The target was a DUF5839 family protein from Liquorilactobacillus hordei, possibly a single domain of it.

Target sequence: MYTSINTILAKHLANDKIYMWFIPKGIGRSRAKIGKIAYVATTHGTKTVKIVGVANVKHASKKFKNVFKILD

Starting nanobody binder: QVQLQESGGGLVQAGGSLRLSCAASGRTSSINSIGWFRQAPGKEREFVATVNWSLGPAVYADFVKGRFTLSRDNAKNMVYLQMNSLKPEDTAVYYCGADIGPQMSMRASDYAYWGQGTQVTVSS

Computed backbone of the complex, before any changes:
């Protein structure tokens, strides 16, 4: 059984709070793995986060700001 | 005003499995996430896993390595921790906690309500 992923759960590097971001199609959802670094949209501009989980969330594009890039 | 009650702990041989339950009552609509922490004697509570109450995504500590799975049944106000491939180092009191803040957290101090704990003992 396969599971499609559209959302990362991630934290800022010095923080134990976990936030969620939507992964737009076409930026490489298959690269969204625990431990990877992502650039994400926030109300304060683009920020760097560490992925600690992945999920498929209904209507994620309406709930969460975007991932811009998943590194490595 | 959230009450939590753990159950399902016990004695099991290494390689075995247990399912822990966390029953939530009271103002459960205020819950953002339910987390599991564990505490061995002389140590601080260690993050195990947490799940977003309304949306369902979960995060696991690195040491879990796929051995544990969180699930929830919001109709019954229950969260379950399925623990497989248990090791002696998993021996601890397991606590469920409720975080009513706006984000999930790996930090025990962010959880406002706690159960009494359930003992898990894994023998070799």

The target's site combined largely hydrophobic strand residues (L9, K11, Y19, M20, V52, A55) with loop residues (D16, K17, I18, V57, F64). The binder met it through CDR2 and CDR3. Numbering ran sequentially along each chain, without an antibody scheme.

All structures and outcomes were computed predictions, not measurements. Each mutant was made from the current lead, the best design so far, and its swaps were kept only if it improved on that lead.

## Mutant 1: A58T

Binder A58, in CDR2, had no steady target contact. With A58T, the binder's predicted hold tightened, and this mutant became the current lead. The threonine only grazed target L9 and G53, so contacts offered little explanation.

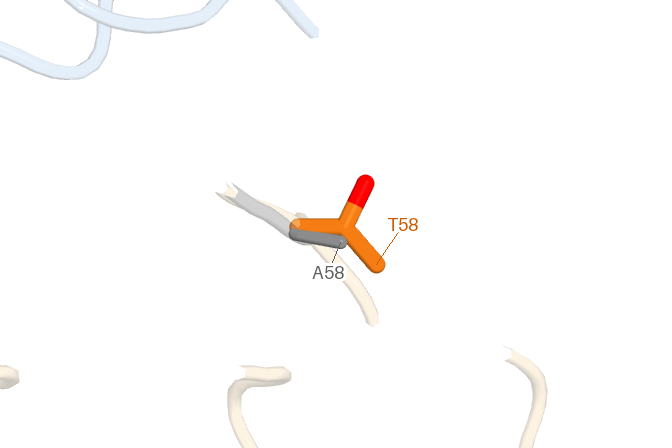
A58T, with the old side chain gray and the new orange; target residues, blue in close-ups, were too distant to draw. Throughout, dashed lines are the polar contacts of just the one model drawn; the text follows the consensus of the predictions, so the two can differ.

## Mutant 2: N52S, L55F, P57V

In CDR2, N52 had touched target M20; L55 had covered target M20, V57, K63 and F64; and P57 had rested on target L9, M20, A55 and V57. The three swaps were a large predicted loss for binding. No reliable binding arrangement emerged, and no single swap could be blamed.

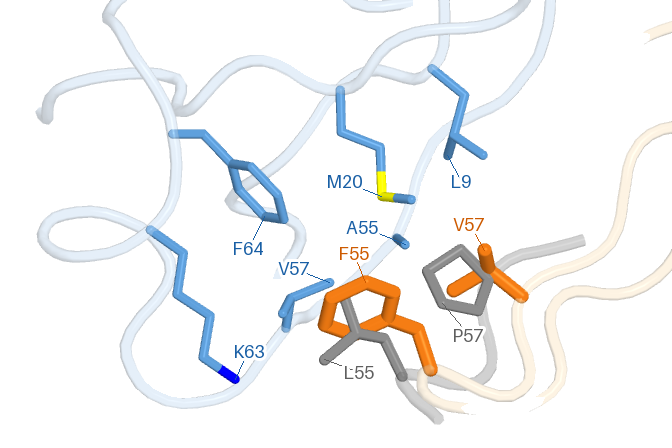
L55F and P57V beside target L9, M20, A55, V57, K63 and F64.

## Mutant 3: L55Y, S105A

Binder L55 lay on the patch around target F64, while S105 in CDR3 brushed target D16, K17 and I18. Carrying L55Y and S105A, the binder was expected to attach far less firmly. Tyrosine kept leucine's partners, but alanine grazed only D16. Although binder Q103 gained contact with K17, binder M106 lost its backbone hydrogen bond to D16 and its contact with target V52, suggesting that CDR3 had shifted.

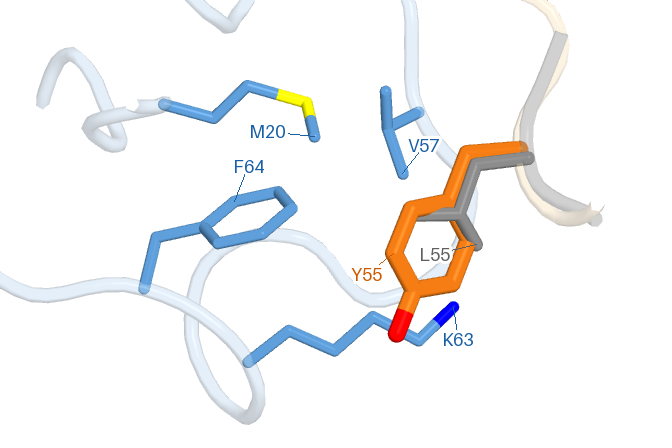
L55Y beside target M20, V57, K63 and F64.

## Mutant 4: P57F, T58S, M104L

Binder P57 sat against the target's strands, and T58 skimmed them. In CDR3, M104 touched target L9 and I18, sharing a backbone hydrogen bond with I18. In the presence of these swaps, modelled binding appeared greatly diminished. The binder could not be placed confidently, perhaps because the new shapes fitted poorly around L9.

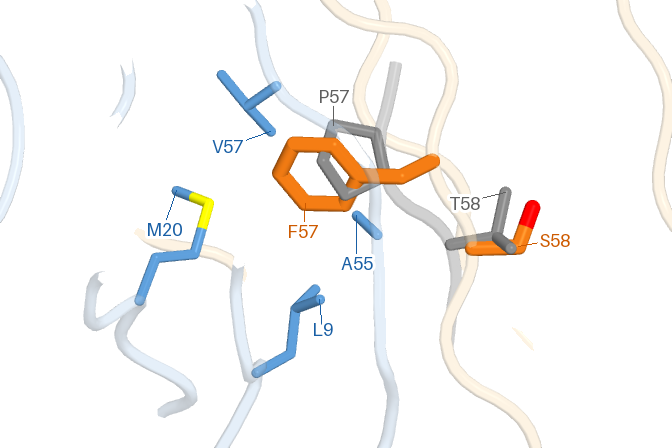
P57F and T58S beside target L9, M20, A55 and V57.

## Mutant 5: S105I

Binder S105 lightly touched the target's D16–I18 loop. The S105I mutant underperformed the current lead in predicted binding. Isoleucine leaned on target K17, while binder D110 lost its salt bridge to that lysine and binder M106 left target V52. The bulkier side chain probably disturbed its neighbours.

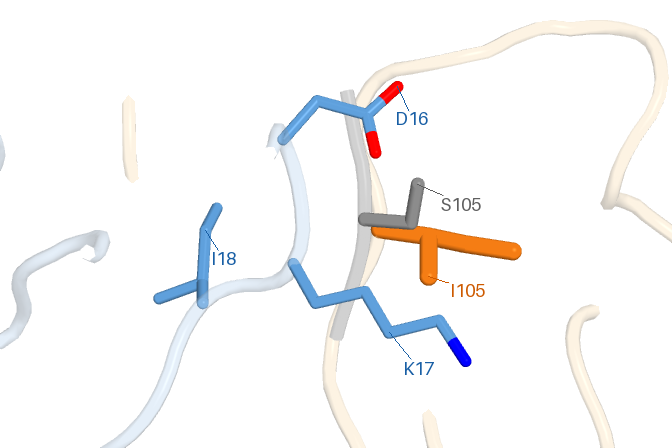
S105I beside target D16, K17 and I18.

## Mutant 6: V59L, S105V

Binder V59, in CDR2, nestled against target L9, I18 and V52, and S105 bordered the target's D16 loop. With V59L and S105V, the predicted hold loosened sharply. No dependable complex resulted; added bulk at either position may have been responsible.

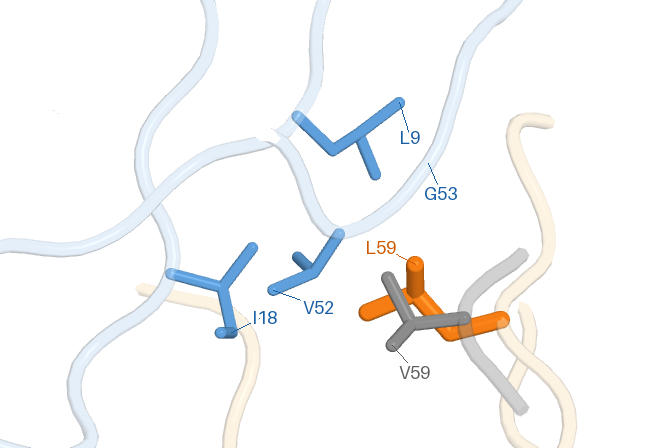
V59L beside target L9, I18, V52 and G53.

## Mutant 7: D99N, Q103E, M106F

Within CDR3, D99 had no steady target partner, Q103 touched target Y19, and M106 lay against target K11, D16, I18 and V52. Together the swaps were a predicted gain for binding, and all three were carried forward. E103 kept Y19 and added a salt bridge to target K17. F106 retained methionine's partners and backbone bond to D16, while binder L55 lost target M20. The new charge pair or the ring's broader surface may have helped, but neither was tested alone.

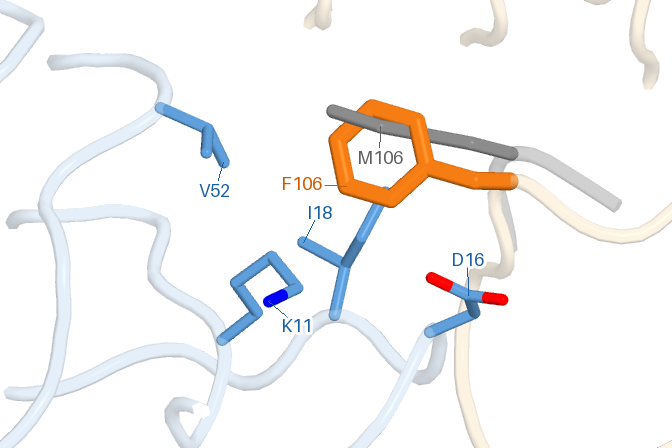
M106F beside target K11, D16, I18 and V52.

## Mutant 8: V59A

Binder V59 contacted the hydrophobic cluster of target L9, I18 and V52. Carrying V59A, the binder was predicted to attach less firmly. Alanine reached the same residues but probably filled the space less well, and binder L55 lost target K63. A new backbone hydrogen bond (binder Y60 to target V52) and salt bridge (binder D62 to target K50) did not compensate.

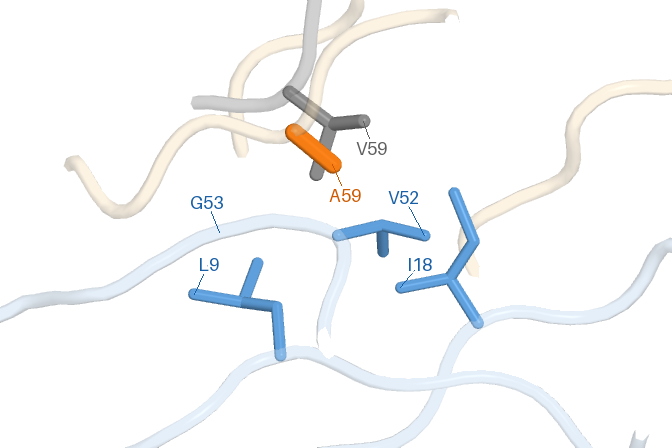
V59A beside target L9, I18, V52 and G53.

## Mutant 9: S105Y, F106E

In the current lead, S105 hydrogen-bonded to the backbone of target D16, and F106 covered target K11, D16, I18 and V52. With both swaps present, computed binding appeared much weaker. No convincing placement was found. Tyrosine may have crowded the loop, and glutamate would have brought negative charge near D16 and hydrophobic side chains.

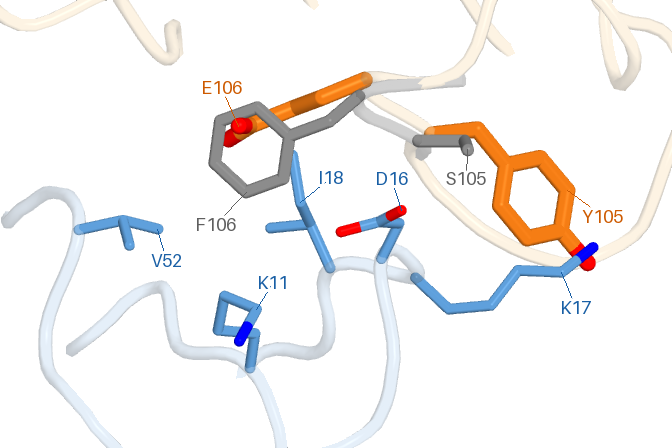
S105Y and F106E, laid onto the earlier design's pose, beside target K11, D16, K17, I18 and V52.

## Mutant 10: P57M, V59F, S105L

Binder P57 and V59 both touched target L9, while S105 bonded to target D16. This mutant's predicted binding fell far short of the current lead's. Its position on the target was uncertain, plausibly because three compact residues had grown at once.

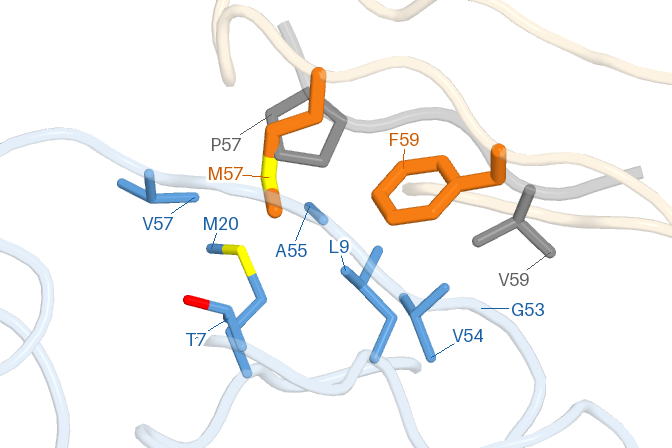
P57M and V59F beside target residues including L9, M20, A55 and V57.

## Mutant 11: V59I, F106N

Binder V59 and F106 shared target I18 and V52. With V59I and F106N, the modelled hold loosened greatly, leaving no trustworthy complex to inspect. Polar asparagine probably suited this patch poorly, although isoleucine's extra carbon could also have mattered.

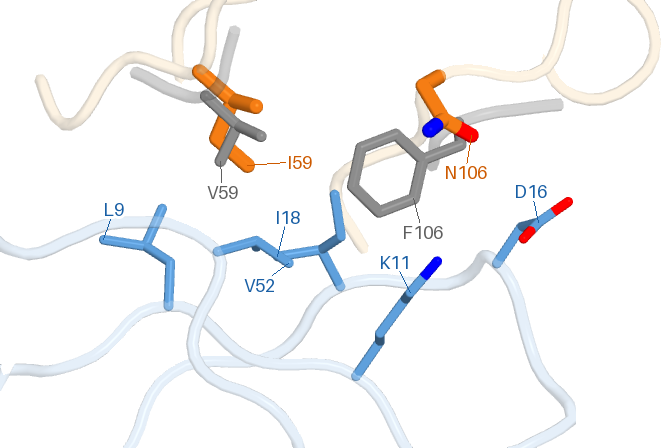
V59I and F106N beside target L9, K11, D16, I18 and V52.

## Mutant 12: P57V, F106M

Binder P57 touched target L9, M20, A55 and V57, and F106 lay between the target's D16 loop and strands. The pair of swaps was a predicted loss for binding. The restored methionine kept phenylalanine's partners, but valine reached only L9 and A55. Binder L55 traded target K63 for M20, and binder E103 and R107 lost packing against target K17 and D16, respectively. Poorer CDR2 fit was one possible cause.

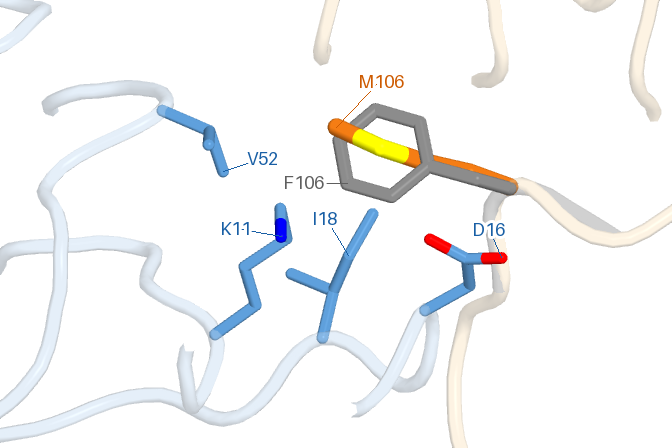
F106M beside target K11, D16, I18 and V52.

## Mutant 13: D110N

Binder D110, in CDR3, formed a salt bridge with target K17. In the presence of D110N, predicted binding appeared diminished. Asparagine only brushed the lysine. Because the swap preserved size while removing charge, it pointed to the value of the salt bridge.

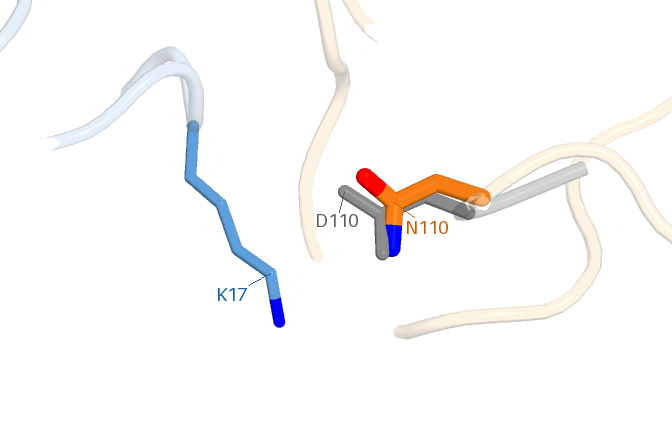
D110N beside target K17.

## Mutant 14: F106Y

Binder F106 rested on target K11, D16, I18 and V52. The F106Y mutant underperformed the current lead in computed binding. Tyrosine kept the backbone bond but lost K11, while binder L55 gained target M20 and F64. The added hydroxyl was presumably awkward to accommodate.

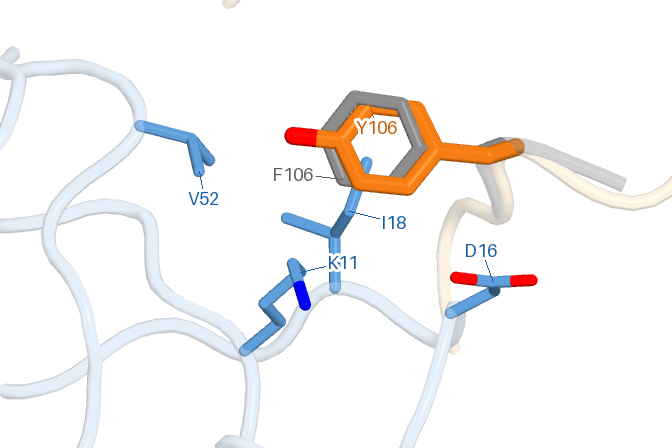
F106Y beside target K11, D16, I18 and V52.

## Mutant 15: P57Y

Binder P57 fitted against target L9, M20, A55 and V57. Carrying P57Y, the binder was expected to attach much less firmly, and it had no well-defined placement. A large aromatic ring probably could not fit where compact, backbone-restraining proline had sat, consistent with the earlier mutants bearing phenylalanine or methionine here.

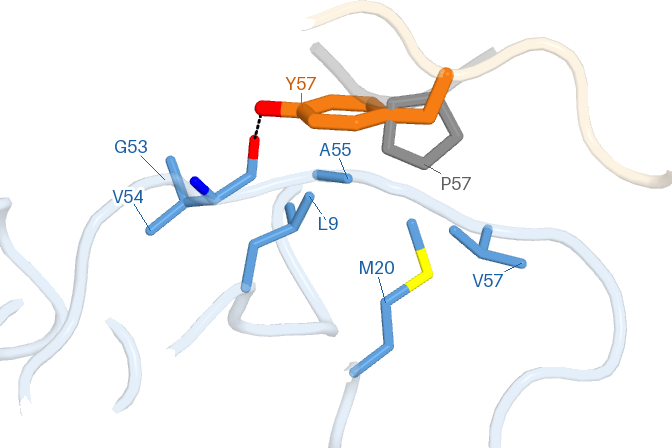
P57Y beside target L9, M20, G53, V54, A55 and V57.

## Mutant 16: D110I

Binder D110 paired with the positive charge of target K17. With D110I present, modelled binding appeared severely diminished, and no reliable complex emerged. Like asparagine, isoleucine removed the charge, but it was also nonpolar and branched near the backbone, which might explain the larger loss.

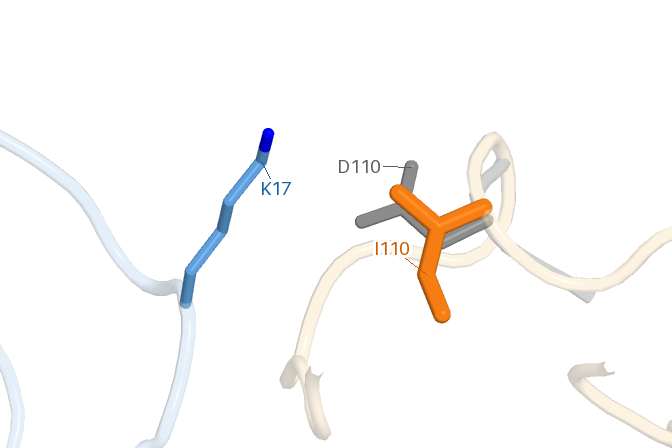
D110I beside target K17.

## Mutant 17: L55M, F106P, R107I

Binder L55 touched target V57 and K63, F106 reached from the D16 loop to target K11 and V52, and R107 in CDR3 formed a salt bridge with D16. The mutant's predicted binding trailed far behind the current lead's. Methionine added target M20 and F64, and binder N52 touched M20. However, proline lost K11, V52 and the backbone bond, and isoleucine lost the salt bridge. These CDR3 losses probably dominated; proline has no backbone NH to donate.

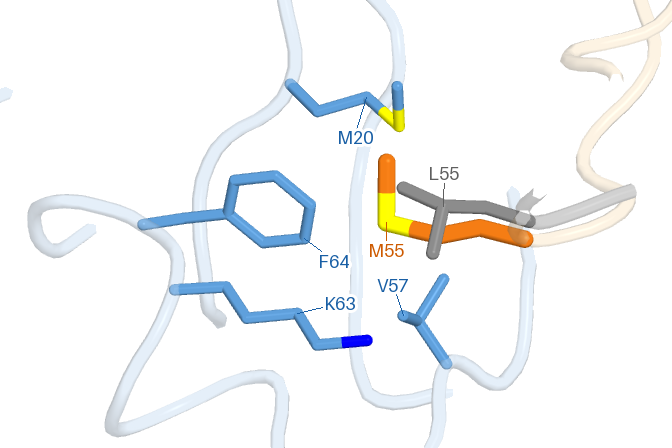
L55M beside target M20, V57, K63 and F64.

## Mutant 18: L55I, E103Y

Binder L55 lay on target V57 and K63, while E103 touched target Y19 and formed a salt bridge with K17. With L55I and E103Y, the predicted hold tightened, and both swaps were kept. Isoleucine contacted target V57 and F64, although binder P57 lost target V57. Tyrosine lay against K17 and Y19 without the salt bridge. Better packing at either position may have outweighed that loss.

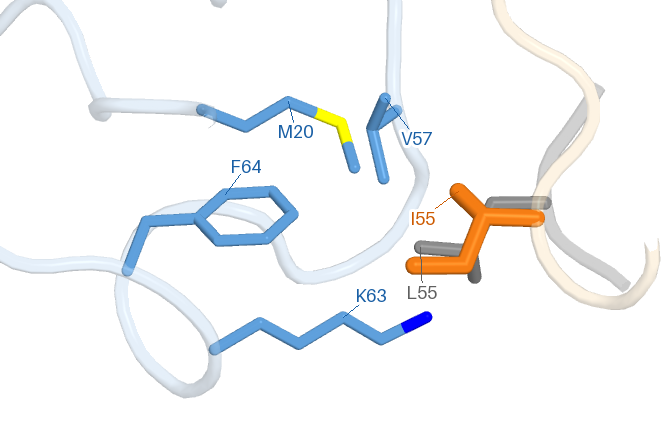
L55I beside target M20, V57, K63 and F64.

## The final design and the target's preferences

Mutant 18 was the best design overall, with far better predicted binding than the start and a confidently modelled interface. It carried L55I, A58T, D99N, Q103Y and M106F.

Final sequence: QVQLQESGGGLVQAGGSLRLSCAASGRTSSINSIGWFRQAPGKEREFVATVNWSIGPTVYADFVKGRFTLSRDNAKNMVYLQMNSLKPEDTAVYYCGANIGPYMSFRASDYAYWGQGTQVTVSS

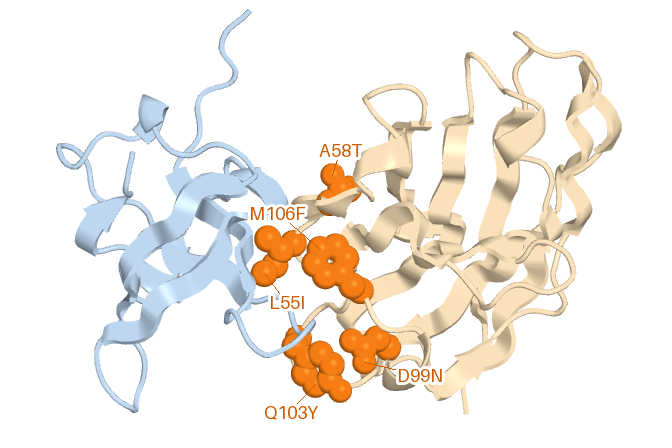
The final complex, with the target pale blue, the binder pale orange and side chains changed from the start as orange spheres.

In CDR2, the predictions favored compact hydrophobic residues against the target's strands: proline at 57 over L9, M20 and A55, and valine at 59 over L9, I18 and V52. Threonine at 58 was the only swap to help on its own. Isoleucine at 55 was favored jointly with tyrosine at 103.

In CDR3, they favored a close fit to the target's D16–I18 loop. Binder M104 and F106 supplied hydrophobic packing and backbone hydrogen bonds, and the small, polar S105 bonded to the backbone of D16. Positive R107 and negative D110 complemented target D16 and K17.

Single swaps argued against a large ring at binder position 57, shrinking 59, hydrophobic bulk at 105, a hydroxyl on the ring at 106, and removing the charge at 110. Combined swaps suggested, less certainly, avoiding larger residues at 59 and polar residues or proline at 106.